# Refining a nanobody against a Novosphingobium peptidase domain protein

The target was a peptidase S8/S53 domain-containing protein from Novosphingobium, possibly a single domain of it: MGERVRIVVIDSGVHLDHPHILADRILPGVMILSDGTIVDEHDACRDRLGHGTAVTAAIQELAPEADILPIRVFREGLRASARALVTAIDWAGRHGADLVNCSLGTANPAHAALFDHAVEICPARVVAPLMAAEDMPCWPGQCSGVLAVGLDWEVPRGQVRQKDGVLYASGYPRPIPGVPQRRNLHGISFATAQVAGLVASGRL

The starting binder was a nanobody (VHH) of 113 residues: QVQLVESGGGLVQPGRSLRLSCAASGYTISLIRVAWYRQAPGKQRELVASIRYNGATNYADSVKGRFTISRDNGKNTVYLQMNSLKPEDTAVYYCNVVGLSYWGQGTQVTVSS

This is the structural model for those sequences.
């Protein structure tokens, strides 16, 4: 009788009706506003952007037995305040997370100490992008103790190449039938999701 | 493939100590959370102790103060130091990454006078 791995997904939420989503594994989540306010209503983490749904689907494809606990921080666009991200990491640690999938980070180095502290006290392992773009380090991915993720477009989906302490994975999400991959969402968030899924399923 | 090999069990008298080892391969045990479980005859497998990636530990109430979980990341090995053993600790002990379905053969611990 093992416990399930609990993965917090910090993104835009989840659309439970999407055919790629295993709705039975999606726990009630929260929304966190830019000022750190936590909104705990039954529709608070419903995805309105599609990004969090695609990230969650990528994780569930690899780790279908894990519990997913969504935190919606991306509301109208793929951006969030440092306060919202730090609050989300802290919330995840207090709610039994084993892993925290942080889909994006902040490139503002003035926030480094804030993220270092949040990661240090969080009992859950954070998985996050190392870089926001070429030559643009981001947090929490730069923090010690984080599983830092990089892009490698030549790595097949579901696999990882490790180099110099960084885990490189594909930037492609789970394919949507009838949608060419170039028109589908893609990027570092999906490499991050794949690393989280591989860790959670014992394949890393 | 993940492989977990438990060792260090045996027959001991009440009040004695044993140290269990779990050597893992095919998975890095420091990634998330690793735990020791035990299963007595006729009972369900239960969590005994866990250790998270950052070293934080948790214990079942029945073993607090007597058992200590630890980890050697260089050897990819988890340990369970069991002190002040009681007959109620008699079980097959298993280690595993929490939430995964991979199980070794376990190691038998029998506490009997």
């Amino acid at each position: 009788m093992g416990e399930r791995v609990r993965i917090v997904v910090i993104d835009s939420g989840v659309h439970l009706d999407h055919p790629h989503i295993l709705a039975d594994r999606i726990l009630p989540g929260v929304m966190i506003l830019s000022d750190g306010t936590i909104v705990d209503e039954h529709d608070a983490c419903r995805d309105r952007l599609g990004h969090g749904t695609a990230v969650t689907a990528a994780i569930q494809e690899l780790a279908p037995e894990a519990d997913i606990l969504p935190i919606r921080v991306f509301r109208e666009g793929l951006r969030a305040s440092a306060r919202a991200l730090v609050t989300a990491i802290d919330w995840a640690g207090r709610h039994g997370a084993d892993l925290v999938n942080c889909s994006l980070g902040t490139a503002n180095p003035a926030h480094a100490a804030l993220f270092d502290h949040a990661v240090e006290i969080c009992p859950a392992r954070v998985v996050a992008p190392l870089m926001a773009a070429e030559d643009m380090p981001c947090w929490p991915g730069q923090c010690s103790g984080v599983l830092a993720v990089g892009l490698d477009w030549e790595v097949p989906r579901g696999q990882v190449r490790q180099k110099d302490g960084v885990l490189y994975a594909s930037g492609y999400p789970r394919p949507i039938p009838g949608v060419p991959q170039r028109r589908n969402l893609h990027g570092i968030s999906f490499a991050t999701a794949q690393v989280a899924g591989l860790v959670a399923s014992g394949r890393l | 493939q993940v492989q977990l090999v438990e060792s260090g069990g045996g027959l001991v008298q009440p009040g004695r100590s044993l140290r269990l080892s779990c050597a893992a391969s095919g998975y890095t045990i420091s990634l998330i959370r690793v735990a020791w479980y035990r299963q007595a005859p006729g009972k369900q497998r239960e969590l005994v102790a866990s250790i998270r990636y950052n070293g934080a530990t948790n214990y079942a109430d029945s073993v607090k103060g007597r058992f200590t979980i630890s980890r050697d990341n260089g050897k990819n090995t988890v340990y369970l130091q069991m002190n002040s053993l009681k007959p109620e600790d008699t079980a097959v002990y298993y280690c595993n990454v929490v939430g995964l379905s991979y199980w070794g053969q376990g190691t038998q611990v029998t506490v009997s006078s």

All structures and binding changes came from computer modelling of the complex, and none was measured. Residues are numbered sequentially along each chain, without an antibody numbering scheme.

The target site combined acidic Glu3 and Asp98, hydrophobic Leu99 and Leu147, a segment from Pro123 to Arg125, and the chain end from Val199 to Leu204. The binder's first loop, CDR1, spanned much of this surface, with Arg33 forming salt bridges to both acids. CDR2 lay along target Pro123 to Arg125, while CDR3 met target Glu3, Ser201 and Gly202.

## 1. Val34Thr and Tyr102Ala

Neither binder Val34 in CDR1 nor Tyr102 in CDR3 had a stable contact with the target. The predicted outcome of replacing both was improved engagement, and this variant became the best design so far.

Thr34 and Ala102 made no lasting contacts either, so the contacts did not explain the gain.

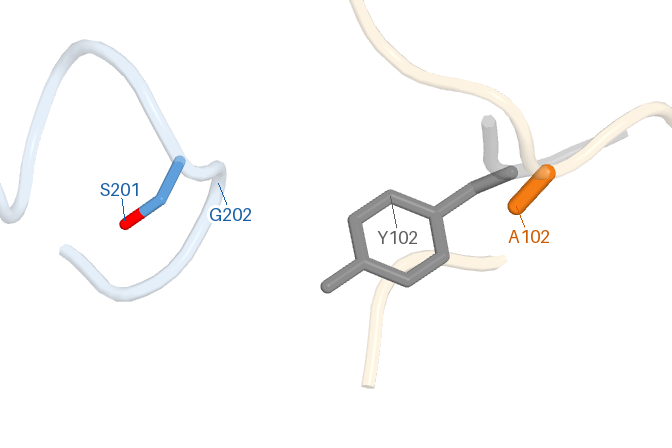
Tyr102Ala is shown with target Ser201 and Gly202, with the old side chain gray, the new one orange and target residues blue. Here and below, any dashes link polar atoms that lie close in one sampled model; some don't hold up in repeat predictions, and the text doesn't count them.

## 2. Tyr53Trp and Gly99Tyr

In CDR2, Tyr53 rested against target Ala124 and Arg125, while Gly99 in CDR3 shared a backbone hydrogen bond with target Glu3. As a result of these substitutions, predicted affinity decreased, and neither was kept.

Trp53 reached further, to target Val119 and Gly145, and hydrogen-bonded to the backbone of Pro123 and Ala124. Tyr99 lay against target Ser201 and Gly202 but lost the Glu3 bond, and binder Tyr27 lost its bond to target Val199. These losses may have outweighed the added packing.

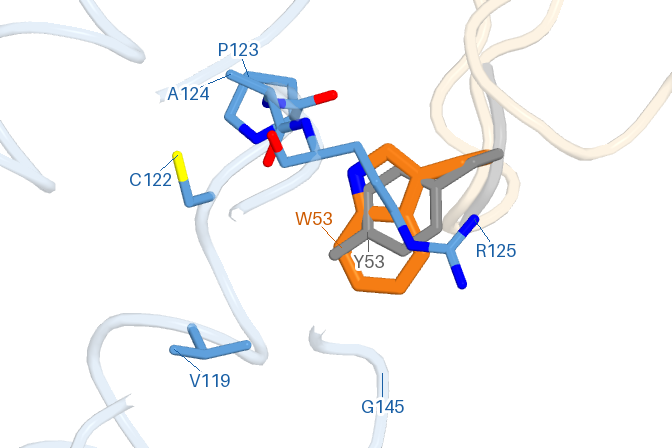
Tyr53Trp is shown with target Val119, Cys122 to Arg125, and Gly145.

## 3. Tyr53Val

Binder Tyr53, which lay against target Ala124 and Arg125, was next replaced alone. Introduced into this binder, valine was a predicted improvement for binding and was carried forward.

Val53 kept both contacts, added target Pro123 and formed a backbone-to-backbone hydrogen bond with it. Neighbouring binder Asn54 gained a bond to the backbone of target Ile121 and contact with Cys122. A small, beta-branched side chain probably let the two main chains fit more closely.

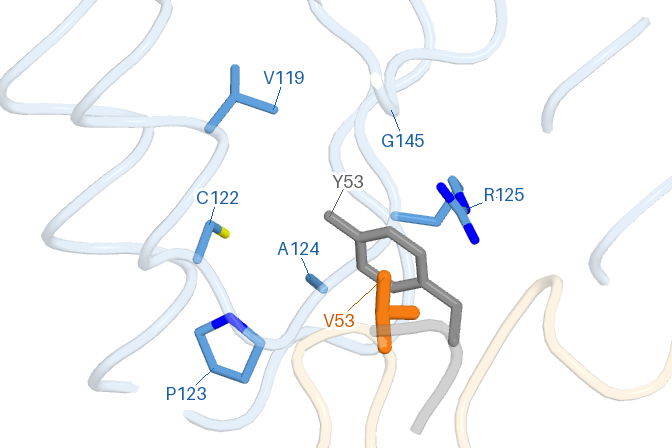
Tyr53Val is shown with target Val119, Cys122 to Arg125, and Gly145.

## 4. Ile32Met and Val98Arg

Ile32 in CDR1 touched target Val5, Asp98 and Leu99, and Val98 in CDR3 touched target Glu3. When both substitutions were applied, binding was predicted to weaken greatly, and they were discarded.

Arg98 formed salt bridges with target Glu3 and Asp98, while Met32 met target Val5 and Val199. However, binder Arg33 lost its bridge to target Asp98, and Gly99 its bond to target Glu3. The new arginine may have competed with existing interactions, although methionine could also have contributed.

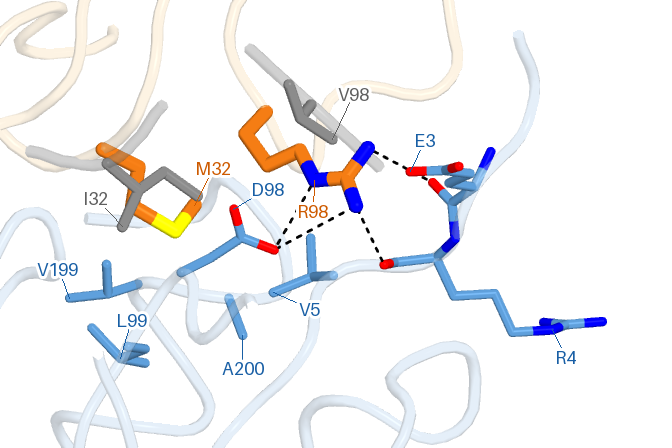
Val98Arg and Ile32Met are shown with target Glu3 to Val5, Asp98, Leu99 and Val199.

## 5. Val53Trp and Val98Glu

Binder Val53 paired with the backbone of target Pro123, and binder Val98 sat against target Glu3. Scored against the target, this variant showed a large loss in computed affinity and was dropped.

Trp53 still hydrogen-bonded to target Pro123, but no longer backbone to backbone. Glu98 placed a negative charge near target Asp98. Charge repulsion and excess bulk were both plausible causes.

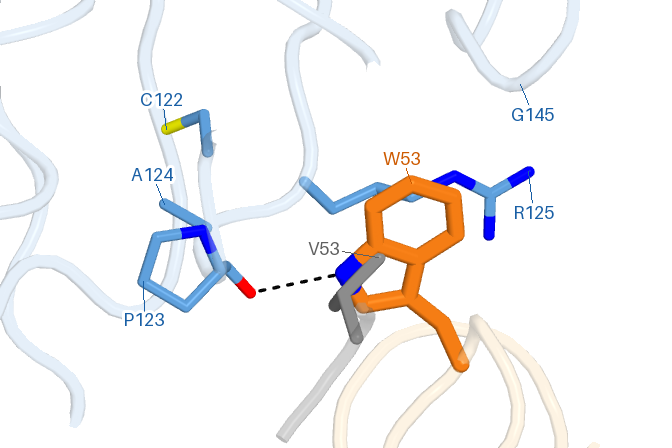
Val53Trp is shown with target Cys122 to Arg125 and Gly145.

## 6. Ser30Ala and Leu31Val

The backbones of CDR1 residues Ser30 and Leu31 both hydrogen-bonded to target Arg125, and the leucine also nestled against target Leu147 and Val199. The predicted outcome for engagement was a large loss, so both original residues stayed.

The nanobody adopted a different pose, with Val31 at target Ala112 and Trp139 and Ala30 lacking a steady partner. Trimming both side chains may have loosened CDR1 from its original seat.

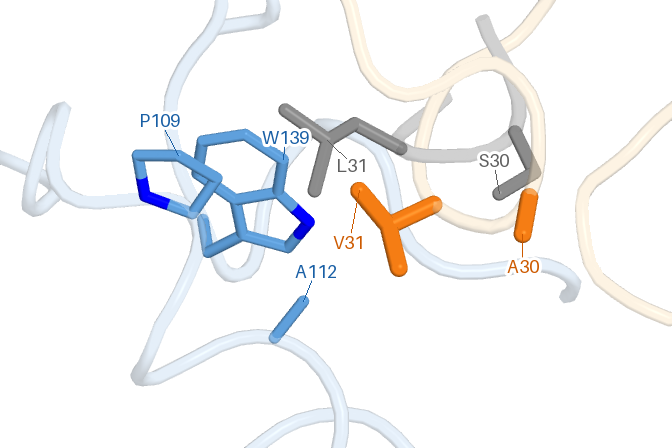
Leu31Val and Ser30Ala are shown with target Pro109, Ala112 and Trp139, with the earlier binder laid onto the variant's pose.

## 7. Val53Gln and Gly99Gln

Binder Val53 and Gly99 made main-chain hydrogen bonds with target Pro123 and Glu3, respectively. With glutamine at both positions, predicted affinity fell sharply, and the variant was set aside.

No reliable pose emerged, so new contacts could not be assigned. Disturbing two backbone pairings at once was one possible explanation.

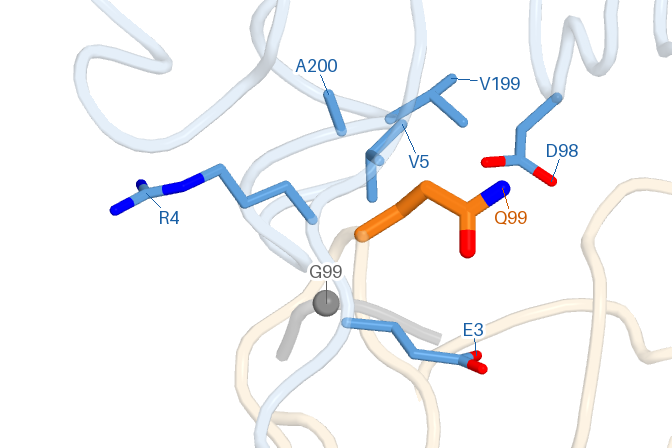
Gly99Gln is shown on the earlier design's pose with target Glu3 to Val5, Asp98, Val199 and Ala200.

## 8. Ile32Leu and Arg52Tyr

Binder Ile32 contacted target Val5, Asp98 and Leu99. Arg52 in CDR2 touched target Pro123 and hydrogen-bonded to the backbone of Ala97. Introduced together, the substitutions were a predicted improvement for binding, and both joined the best design so far.

Leu32 exchanged target Val5 for Val199, and Tyr52 stayed on target Pro123 without the Ala97 bond. Binder Asn54 gained a bond to the backbone of target Cys122. Aromatic rings often sit well on proline, and leucine may have fitted the hydrophobic patch better, but neither substitution was tested alone.

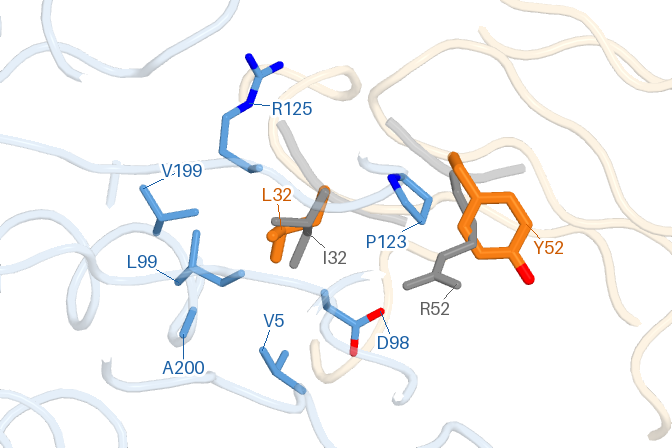
Ile32Leu and Arg52Tyr are shown with target Val5, Asp98, Leu99, Pro123, Arg125 and Val199.

## 9. Val53Ile and Asn54Tyr

Binder Val53 and Asn54 together hydrogen-bonded to the target backbone from Ile121 to Pro123. When both were enlarged, modelled binding weakened greatly, and the variant was not kept.

Ile53 still lay along target Pro123 to Arg125 but lacked the backbone bond, and Tyr54 only grazed the surface. The larger pair probably could not reproduce the close geometry those hydrogen bonds required.

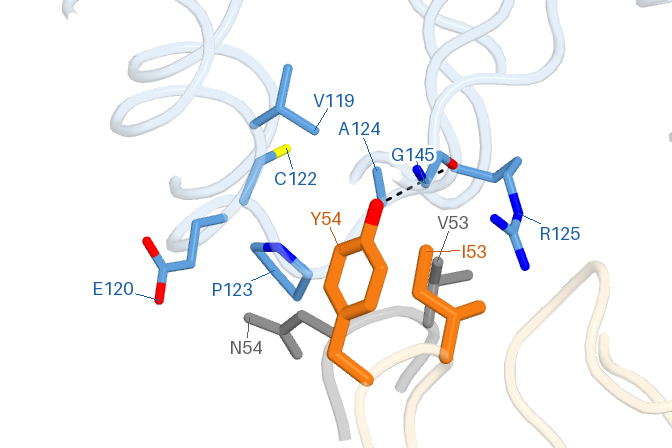
Asn54Tyr and Val53Ile are shown with target Val119, Glu120, Cys122 to Arg125, and Gly145.

## 10. Gly26Lys and Leu31Val

In CDR1, Gly26 brushed target Gly202 and Leu204, while Leu31 engaged target Arg125, Leu147 and Val199. Scored against the target, the variant showed about the same predicted affinity, and the best design so far stood.

Lys26 found no stable partner. Val31 lost the hydrophobic contacts but kept its backbone bond to target Arg125. Valine therefore seemed tolerable in this setting, a caution against blaming it alone for variant 6.

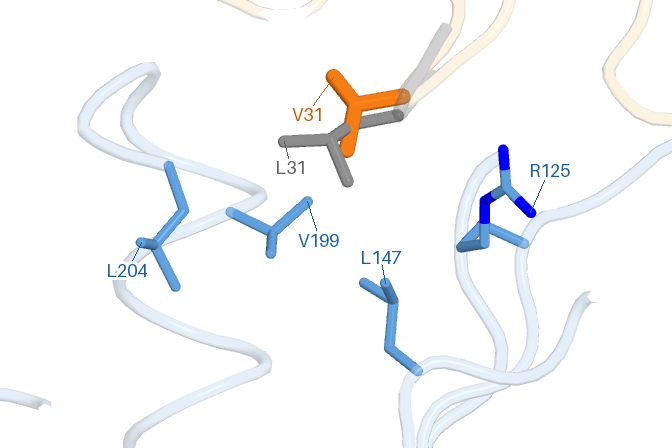
Leu31Val is shown with target Arg125, Leu147, Val199 and Leu204.

## 11. Leu31Ile and Asn54Asp

Binder Leu31 met target Arg125, Leu147 and Val199, while Asn54 bonded to the backbone of target Ile121 and Cys122. The computed outcome for engagement was a large loss, and both substitutions were dropped.

The binder could not be placed with confidence, leaving the cause uncertain. Unlike asparagine, a charged aspartate side chain cannot donate hydrogen bonds to backbone carbonyls, which may have mattered here.

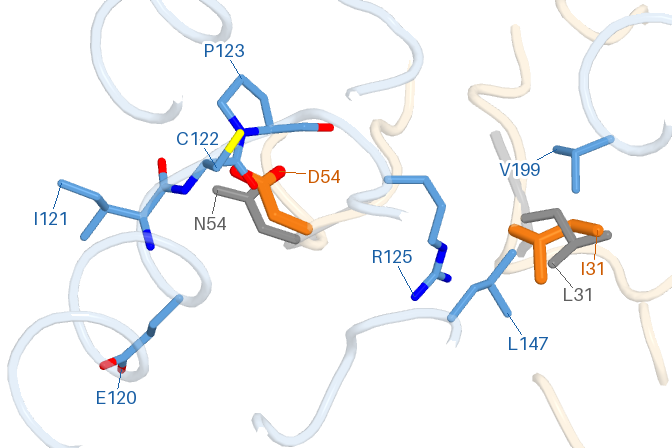
Leu31Ile and Asn54Asp are shown on the earlier design's pose with target Glu120 to Pro123, Arg125, Leu147 and Val199.

## 12. Tyr27Ser and Ser30Tyr

Tyr27 in CDR1 bonded to the backbone of target Val199 and leaned on Gly202, while the backbone of binder Ser30 bonded to target Arg125. After these substitutions, predicted affinity roughly held, and neither was carried forward.

Tyr30 preserved the Arg125 bond, and Ser27 bonded to the backbone of target Gly202. Binder Thr28 gained hydrogen bonds to target Leu204, perhaps offsetting packing lost elsewhere.

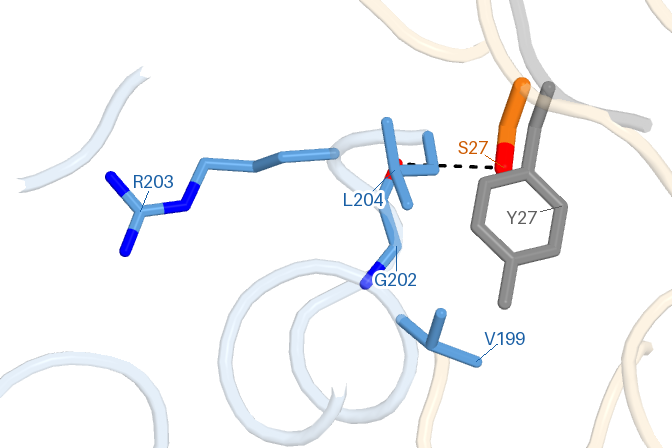
Tyr27Ser is shown with target Val199 and Gly202 to Leu204.

## 13. Val53Asp

Binder Val53 touched target Ala124 and Arg125 and paired with the Pro123 backbone. Introduced alone, aspartate was a major predicted setback for binding, so valine stayed.

Asp53 formed a salt bridge with target Arg125 but lost the backbone pairing. The hydrogen bonds from binder Leu31 to target Arg125 and from binder Asn54 to target Ile121 also disappeared. The new charge pair apparently could not repay those losses.

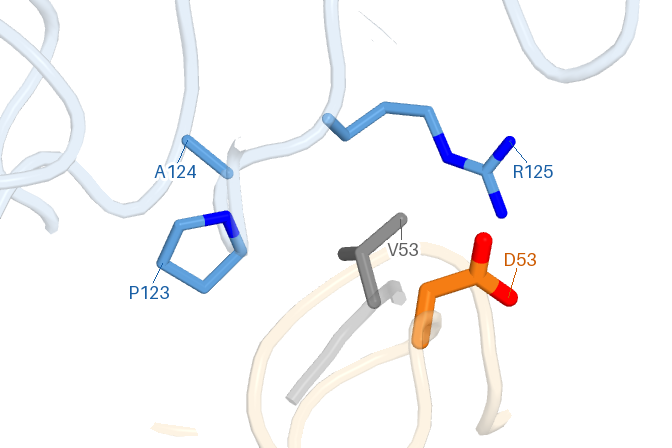
Val53Asp is shown with target Pro123, Ala124 and Arg125.

## 14. Leu31Val and Leu32Asp

Binder Leu31 covered target Leu147 and Val199, and Leu32 covered target Asp98, Leu99 and Val199. When both were replaced, binding was predicted to weaken severely, and the variant was discarded.

Modelling gave no trustworthy pose. Since Leu31Val had been tolerated in variant 10, Asp32 was the likelier cause, as it would have put a negative charge among hydrophobic residues and beside target Asp98.

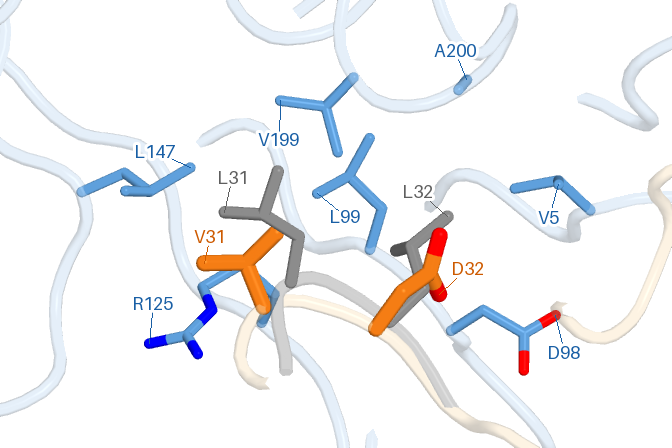
Leu32Asp and Leu31Val are shown on the earlier design's pose with target Val5, Asp98, Leu99, Arg125, Leu147 and Val199.

## 15. Tyr27Leu and Leu100Tyr

Binder Tyr27 engaged target Val199 and Gly202, and Leu100 in CDR3 rested on target Ser201 and Gly202. Scored against the target, this variant showed a loss in predicted affinity and was not retained.

Leu27, whose side chain cannot hydrogen-bond, merely skimmed target Leu204, and Tyr100 made no persistent contact. The pair probably loosened the hold on the target's chain end.

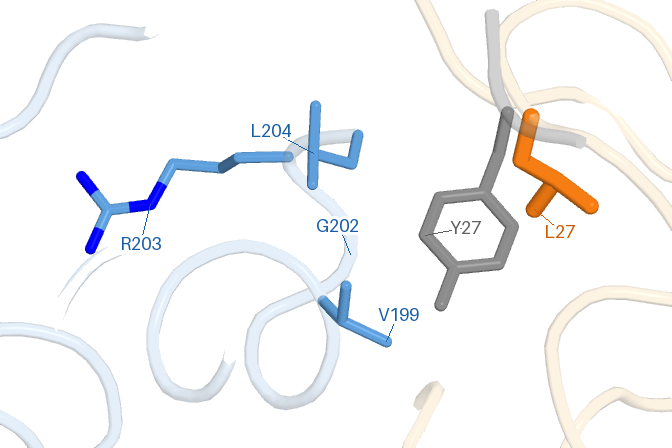
Tyr27Leu is shown with target Val199 and Gly202 to Leu204.

## 16. Val53Phe

Phenylalanine replaced binder Val53, which bonded to target Pro123 and touched Ala124 and Arg125. The predicted outcome for engagement was a large loss, and valine was retained.

Phe53 touched all these residues but lacked the backbone bond, while binder Asn54 lost its bond to target Ile121 and its packing against Cys122. This largely reversed the changes of variant 3, suggesting that bulk kept the main chains apart.

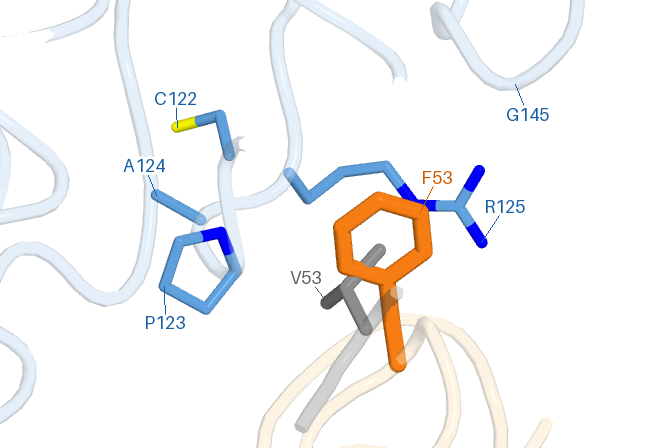
Val53Phe is shown with target Cys122 to Arg125 and Gly145.

## What the predictions favored

The best design overall was variant 8, carrying Ile32Leu, Val34Thr, Arg52Tyr, Tyr53Val and Tyr102Ala: QVQLVESGGGLVQPGRSLRLSCAASGYTISLLRTAWYRQAPGKQRELVASIYVNGATNYADSVKGRFTISRDNGKNTVYLQMNSLKPEDTAVYYCNVVGLSAWGQGTQVTVSS

Its predicted binding was far better than that of the starting nanobody, and its interface was modelled with confidence.

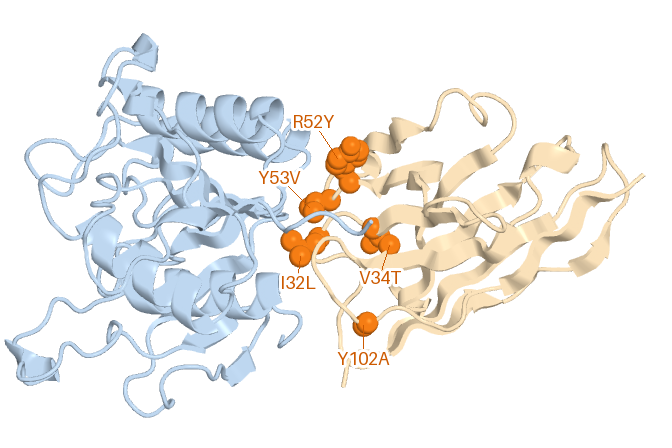
The final complex is shown with the target pale blue, the binder pale orange and the substituted side chains as orange spheres.

The predictions chiefly favored a close fit between CDR2 and the target backbone from Ile121 to Pro123. The clearest evidence came from binder position 53, where compact valine outperformed tyrosine, phenylalanine and aspartate in single substitutions. Paired substitutions suggested keeping the hydrogen-bonding amide of Asn54 and placing tyrosine at 52 alongside a hydrophobic leucine at 32.

Elsewhere, the favored binder kept Arg33 against target Asp98, uncharged Val98 and small Gly99 beside target Glu3, and Leu100 and a hydrogen-bonding residue at 27 near the target's chain end. Binder positions 30 and 31 held target Arg125 through their backbones and tolerated some side-chain changes.

The predictions argued against bulk or negative charge at binder position 53 and, less directly, against the same at 54, an acid at 32, either charge at 98 and large side chains at 99. Even variants that gained salt bridges fared poorly when existing backbone hydrogen bonds were lost.